# Minibinder substitutions against an ArnR1-like winged helix-turn-helix protein

The target is an ArnR1-like winged helix-turn-helix domain-containing protein.

Target sequence: MTRRDRLEIIYDILSIIRKHGNSILPTPLLRFSNLSTQNFNRYMDELVKKGLVREIQDESGRRYYSLTDKGFRFLEKYQKIREFIEEFGL

Starting binder sequence: NEIEEEIEKAVEKFEKRIKDIETEADFWQFIRDAKKKFQKLKKVAVKKYGKSGKKKDKKMLKKLRKKLLRNGLRVMRKGLIRYLEVLANSN

Predicted starting complex, target first:
Amino acid sequence: MTRRDRLEIIYDILSIIRKHGNSILPTPLLRFSNLSTQNFNRYMDELVKKGLVREIQDESGRRYYSLTDKGFRFLEKYQKIREFIEEFGL
Amino acid sequence: NEIEEEIEKAVEKFEKRIKDIETEADFWQFIRDAKKKFQKLKKVAVKKYGKSGKKKDKKMLKKLRKKLLRNGLRVMRKGLIRYLEVLANSN
């Protein structure tokens, strides 16, 4: 079974935003996330509410997502810790 | 099996400790302790079953190593989930 859990989905979303210059439109983010529209909207609402992501309007009136400082710190700690745990071998 | 019981006891102990993770220091201590405990149990399993050459003992060791890896990773992942929730809820 290869279904992503909640934290893996959050990690993937934050990683995608960072990889796209900390600025990405909702449609490409949705596409890259491999989520249904309903689940994507639920995760984005939570990430904005928790202050990990912000929604910003550009000069053309288009809305995009960007990581907050809190979002960057969360992503970096997740990456560091995940790497340490993945080195666990028996 | 005695070693399987020790694995279950270790999982229970660490799962009860998860709620006590509130700082980064708490989290890393939890991770270090968990890695050390499951690695120690692996060494015990290897010592008991790893040198006989018998097919039955080789099969048992393989079972125990798989169980140790799965449970060790699961315990550490639960600790990570707890710590990340603490971080997400902080200002």

Nothing here is measured experimentally, and all structures and effects on binding are computed predictions.

## L69F and L84V

The L69F/L84V mutant is predicted to bind worse than the starting binder, which remains the parent sequence. L69 originally rests on target F88, and L84 on target L7, F74 and Y78. The mutant cannot be placed reliably, so crowding by phenylalanine and the shorter reach of valine are only possible causes.

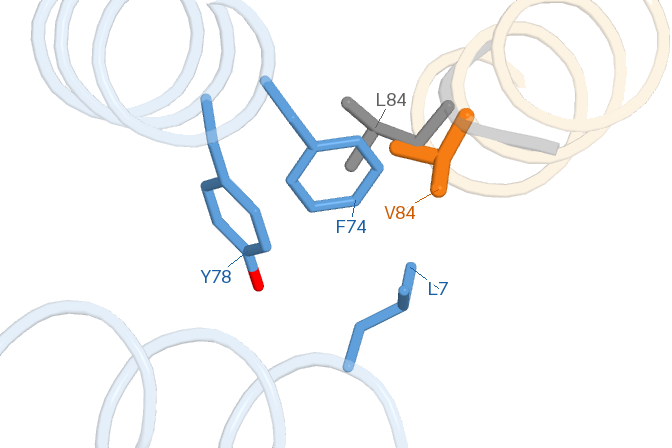
L84V overlaid on the parent pose near target L7, F74 and Y78, with the old side chain gray, the new one orange and target residues blue. In every panel, a dashed line is a polar contact in that particular model; the discussion ignores those that don't recur across predictions.

## K35S and R77G

Together, K35S and R77G are predicted to weaken binding. In the parent sequence, K35 lies against target F84 and F88, while R77 forms salt bridges with target D5 and E8. The small replacements probably reach neither site, though their pose is uncertain.

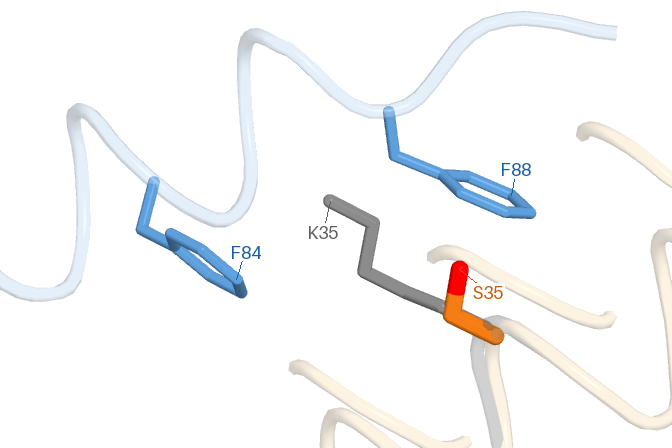
K35S overlaid on the parent pose, with target F84 and F88.

## K35Q and L69K

K35Q with L69K is predicted to be tolerated, but offers no gain and is not kept. Q35 retains target F84 and F88, suggesting that this contact needs no charge. Binder position 69 shifts from target F88 to L90, and binder L73 loses target F88.

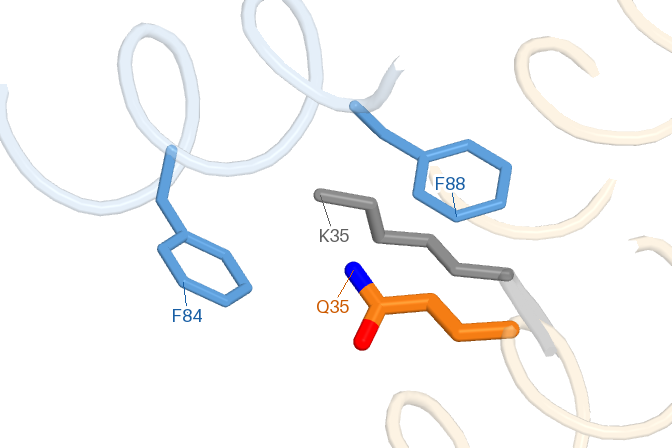
K35Q beside target F84 and F88.

## M76Q and R77P

Combining M76Q and R77P is predicted to be severely damaging. No dependable pose emerges. Glutamine puts a polar group where M76 meets target I85 and F88, while proline removes the R77 salt bridges and may distort the binder's third helix.

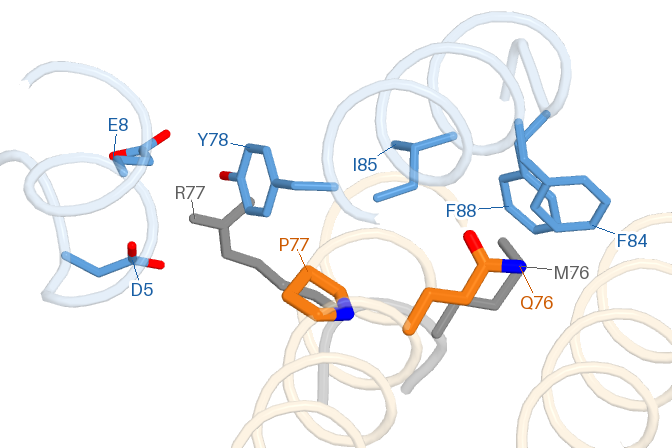
M76Q and R77P with target D5, E8, Y78, F84, I85 and F88.

## R77Y

The R77Y mutant is predicted to bind more weakly. Its placement is unresolved, but tyrosine cannot reproduce the charge pairing with target D5 and E8, a plausible cost shared with glycine and proline.

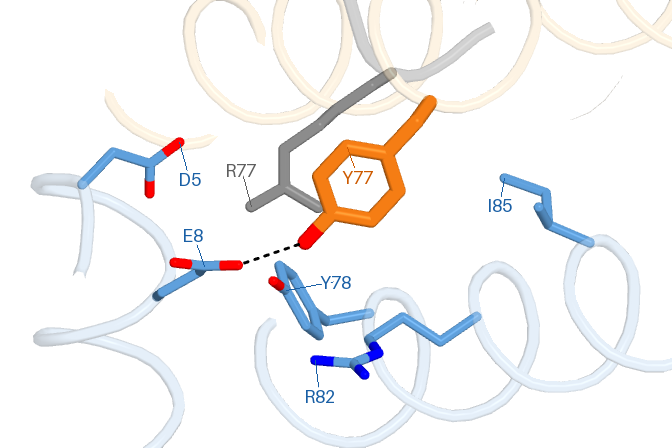
R77Y with target D5, E8, Y78, R82 and I85.

## K35Y

K35Y leaves predicted binding about the same and is not adopted. The ring keeps target F88 but gives up F84, and binder I31 loses target I85. Position 35 appears to accept quite different side chains.

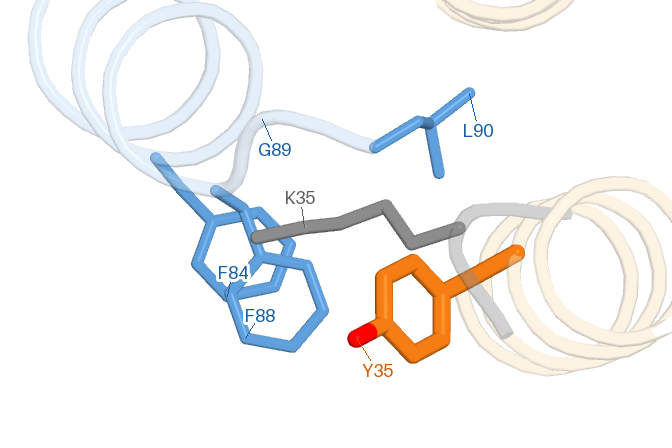
K35Y near target F84, F88, G89 and L90.

## S90Y

S90Y is predicted to be damaging. S90, in the binder's terminal loop, makes a backbone hydrogen bond to target K70. Tyrosine could in principle do the same, and without a trustworthy pose the loss is unexplained.

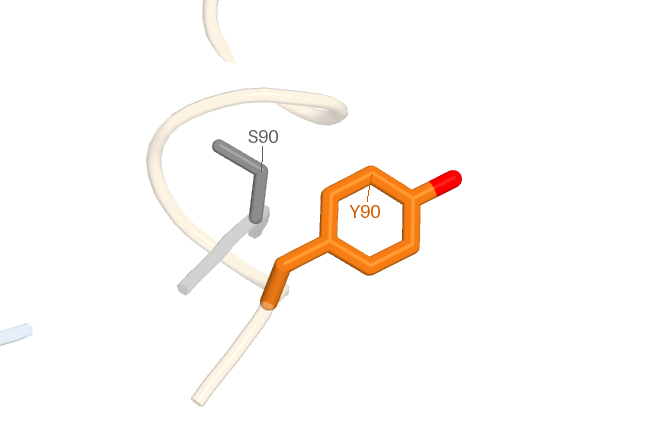
S90Y, with no target residue near enough to show.

## F27V and I31L

With F27V and I31L, the binder is predicted to bind much more tightly, and this mutant becomes the parent sequence. Both positions sit in its second helix. V27 keeps target I81, while L31 adds that residue to its contacts with target F84 and I85. Binder E24, W28 and M76 gain packing against target K77, K80 and F84, respectively. Removing a ring and reshaping its neighbor may let the helices settle closer, but neither substitution is tested alone.

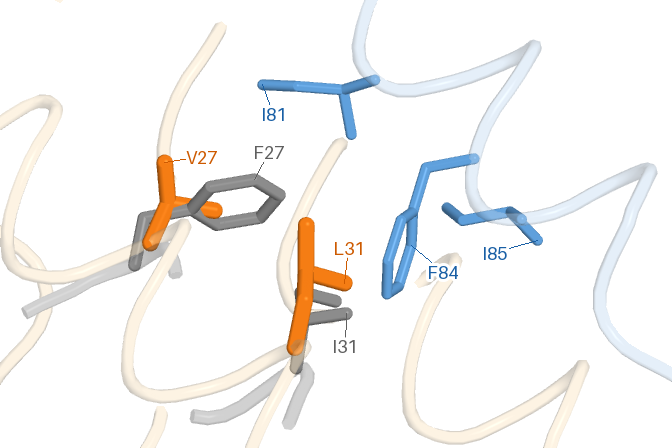
F27V and I31L against target I81, F84 and I85.

## L73M and N91I

The L73M/N91I mutant is predicted to bind far worse. M73 keeps target I85 and F88, and I91 leans on target K70, which asparagine only grazes. However, binder S90 loses its hydrogen bond to target K70, and binder A88 and E24 lose packing on target F74 and K77. A disturbed binder terminus may contribute.

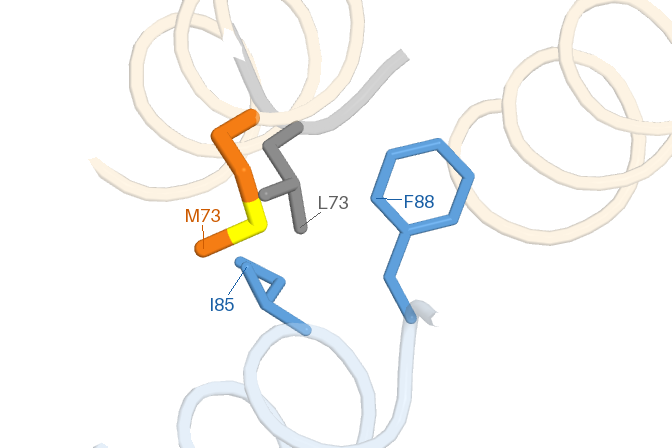
L73M beside target I85 and F88.

## E24L

E24L is predicted to weaken binding sharply. Leucine still touches target K77 but cannot form glutamate's salt bridge, which suggests that the charge matters. Binder V27 and M76 also lose target I81 and F84, respectively, although binder L80 gains target R82.

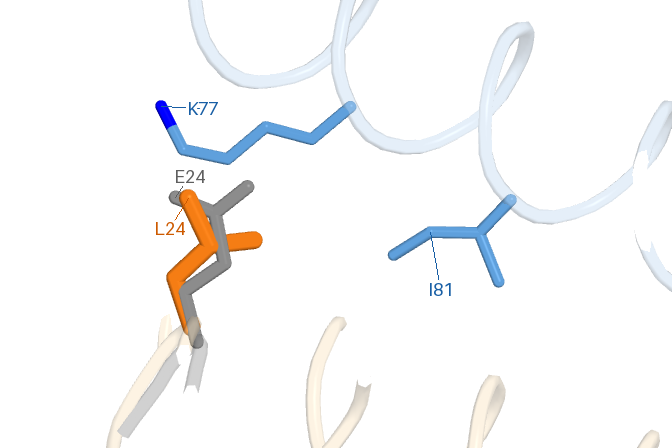
E24L with target K77 and I81.

## M76V

M76V is predicted to be highly damaging. Methionine spans target F84, I85 and F88, whereas the short, branched valine only brushes target I81 and I85. Binder V27, L31 and L69 also lose contacts. Despite gains elsewhere, this hydrophobic patch seems to need a long side chain.

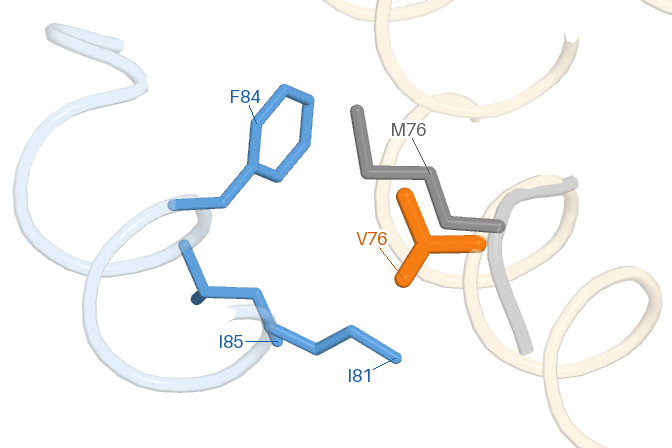
M76V near target I81, F84 and I85, with the parent binder overlaid on the mutant pose.

## L69Y and N89Y

A much weaker interaction is predicted for L69Y with N89Y. Y69 retains target F88, and Y89 preserves the hydrogen bond to target K50 while adding packing there. Binder M76 loses target F84, but the contacts do not readily explain so large a drop.

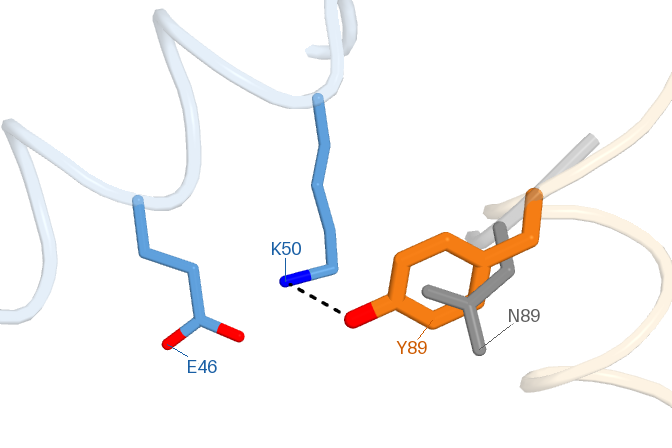
N89Y beside target E46 and K50.

## A88I

A88I is predicted to be advantageous and joins the parent sequence. Near the end of the binder's third helix, alanine touches target F74 and makes a backbone hydrogen bond to target K70. Isoleucine keeps both and also reaches target K50 and L52, probably filling space that a methyl group leaves open. Binder E85 gains a salt bridge with target R6.

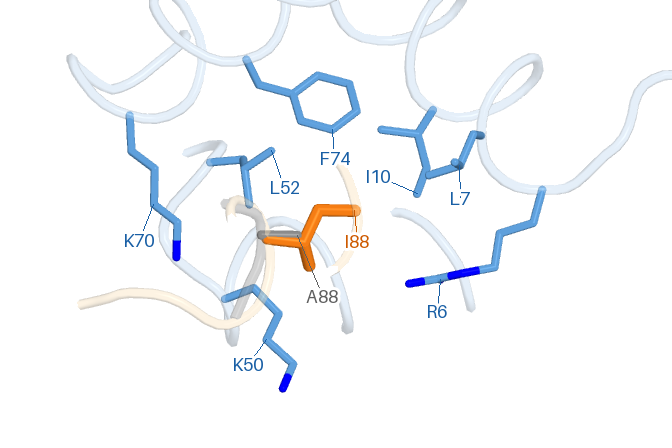
A88I among target R6, L7, I10, K50, L52, K70 and F74.

## F38K

The F38K mutant is predicted to bind worse. Lysine still meets target F88, but is probably a poorer partner for that ring than phenylalanine. Binder K42 and R65 also let go of target L90, and binder R77 of target I85.

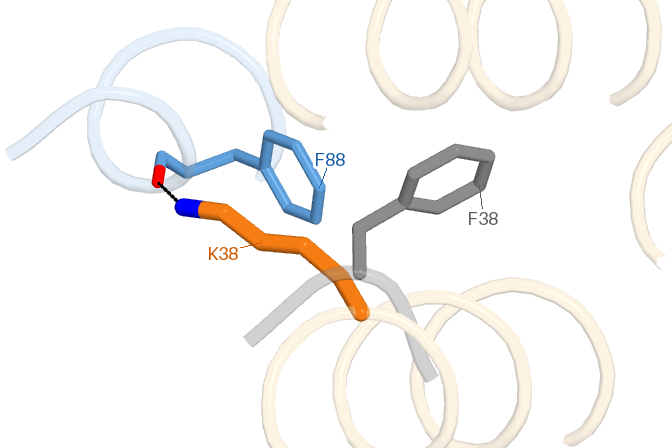
F38K beside target F88.

## I81K and L84Q

Pairing I81K with L84Q is predicted to weaken binding greatly. Binder position 81 loses its steady contact with target L7, while Q84 keeps target L7 and F74 but loses Y78. A polar amide may be poorly suited to this hydrophobic cluster, though the two effects are not separated.

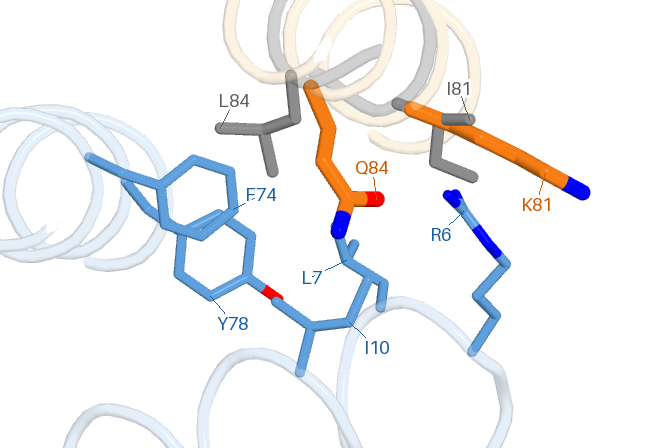
I81K and L84Q with target R6, L7, I10, F74 and Y78.

## K42Y and I81K

K42Y with I81K is predicted to strengthen binding, and both enter the parent sequence. Y42 stays on target L90, perhaps covering it better with a ring, and K81 here maintains contact with target L7. Binder Q39 gains a hydrogen bond to the target G89 backbone as binder R65 loses its bond to target L90. Binder L69 and L80 add target L90 and R82. Neither substitution can take sole credit, but the acceptance of K81 points toward L84Q as the previous mutant's main liability.

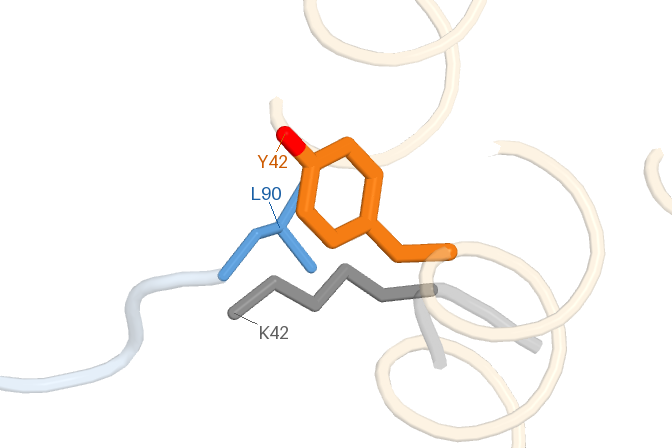
K42Y beside target L90.

## L31F and G72N

The L31F/G72N mutant is predicted to bind much more weakly. F31 adds target I81 to F84 and I85, and N72 presses on target F88, which glycine scarcely reaches. Meanwhile, binder K35 loses target F84, and binder F38 and L73 lose target F88. The extra bulk may displace existing packing.

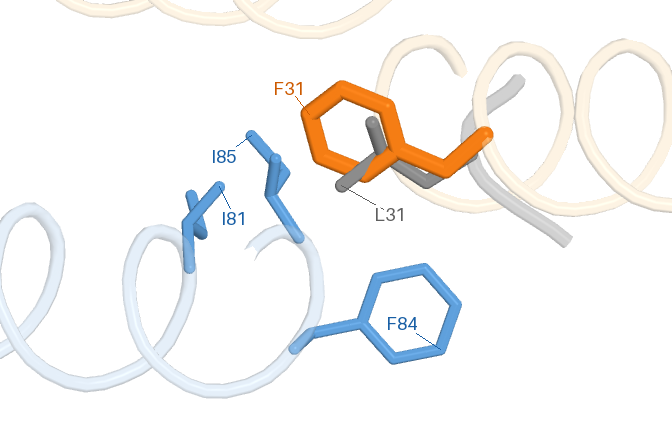
L31F against target I81, F84 and I85.

## L73H and L84F

L73H and L84F are predicted to be tolerated together, leaving the parent sequence unchanged. H73 keeps target I85 and F88 and hydrogen bonds to the I85 backbone. Binder F84 extends leucine's contacts to target K77 and I81, while binder L80 loses target R82. The wider contact brings no clear predicted benefit.

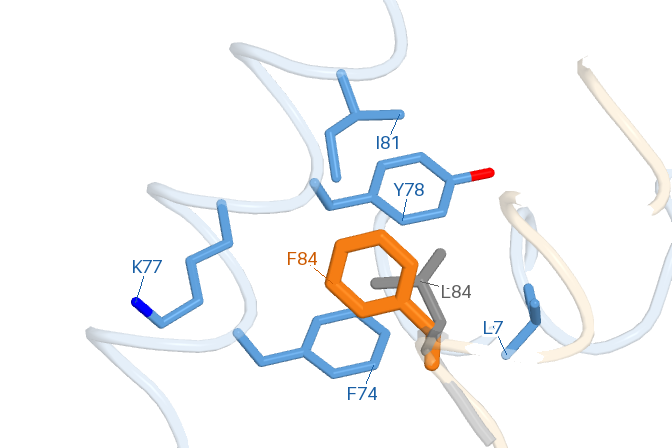
L84F among target L7, F74, K77, Y78 and I81.

## L73R

L73R is predicted to be neutral and is not carried forward. Arginine's aliphatic stem appears to stand in for leucine on target I85 and F88, and the residue adds a hydrogen bond to the F88 backbone. Nearby contacts are traded, with binder V27 gaining target I81 and binder F38 losing target F88.

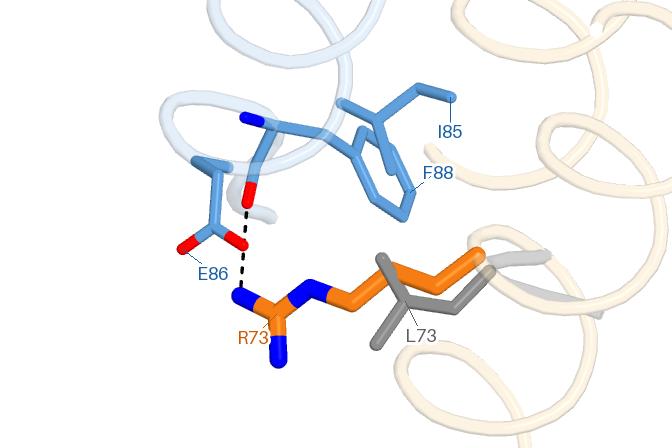
L73R with target I85, E86 and F88.

## The resulting sequence and the target's preferences

The best design carries F27V, I31L, K42Y, I81K and A88I, and is predicted to bind far better than the starting binder.

Final binder sequence: NEIEEEIEKAVEKFEKRIKDIETEADVWQFLRDAKKKFQKLYKVAVKKYGKSGKKKDKKMLKKLRKKLLRNGLRVMRKGLKRYLEVLINSN

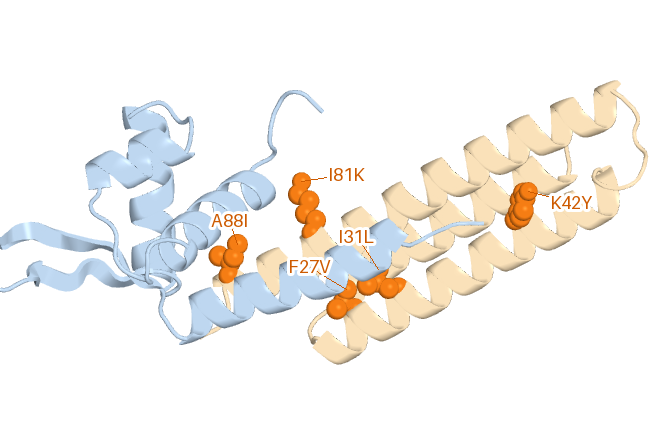
The final complex, with the target pale blue, the binder pale orange and side chains that differ from the start as orange spheres.

The predictions favor well-fitted hydrophobic side chains along target I81, F84, I85, F88 and L90. On the binder, these include the V27/L31 pair, an aromatic residue at 38 and a long methionine at 76, supported by W28, Y42 and L80. Around target L7, L52, F74 and Y78, they favor a sizeable nonpolar residue at binder position 84 and isoleucine over alanine at 88.

Among polar contacts, the predictions favor glutamate at binder position 24, opposite target K77, and, at least in the starting binder, arginine at 77 and serine at 90. Binder positions 35 and 73 are more permissive. They argue against shortening binder M76, placing lysine at 38, or enlarging 31 and 72 together, and extra contacts alone do not ensure tighter predicted binding.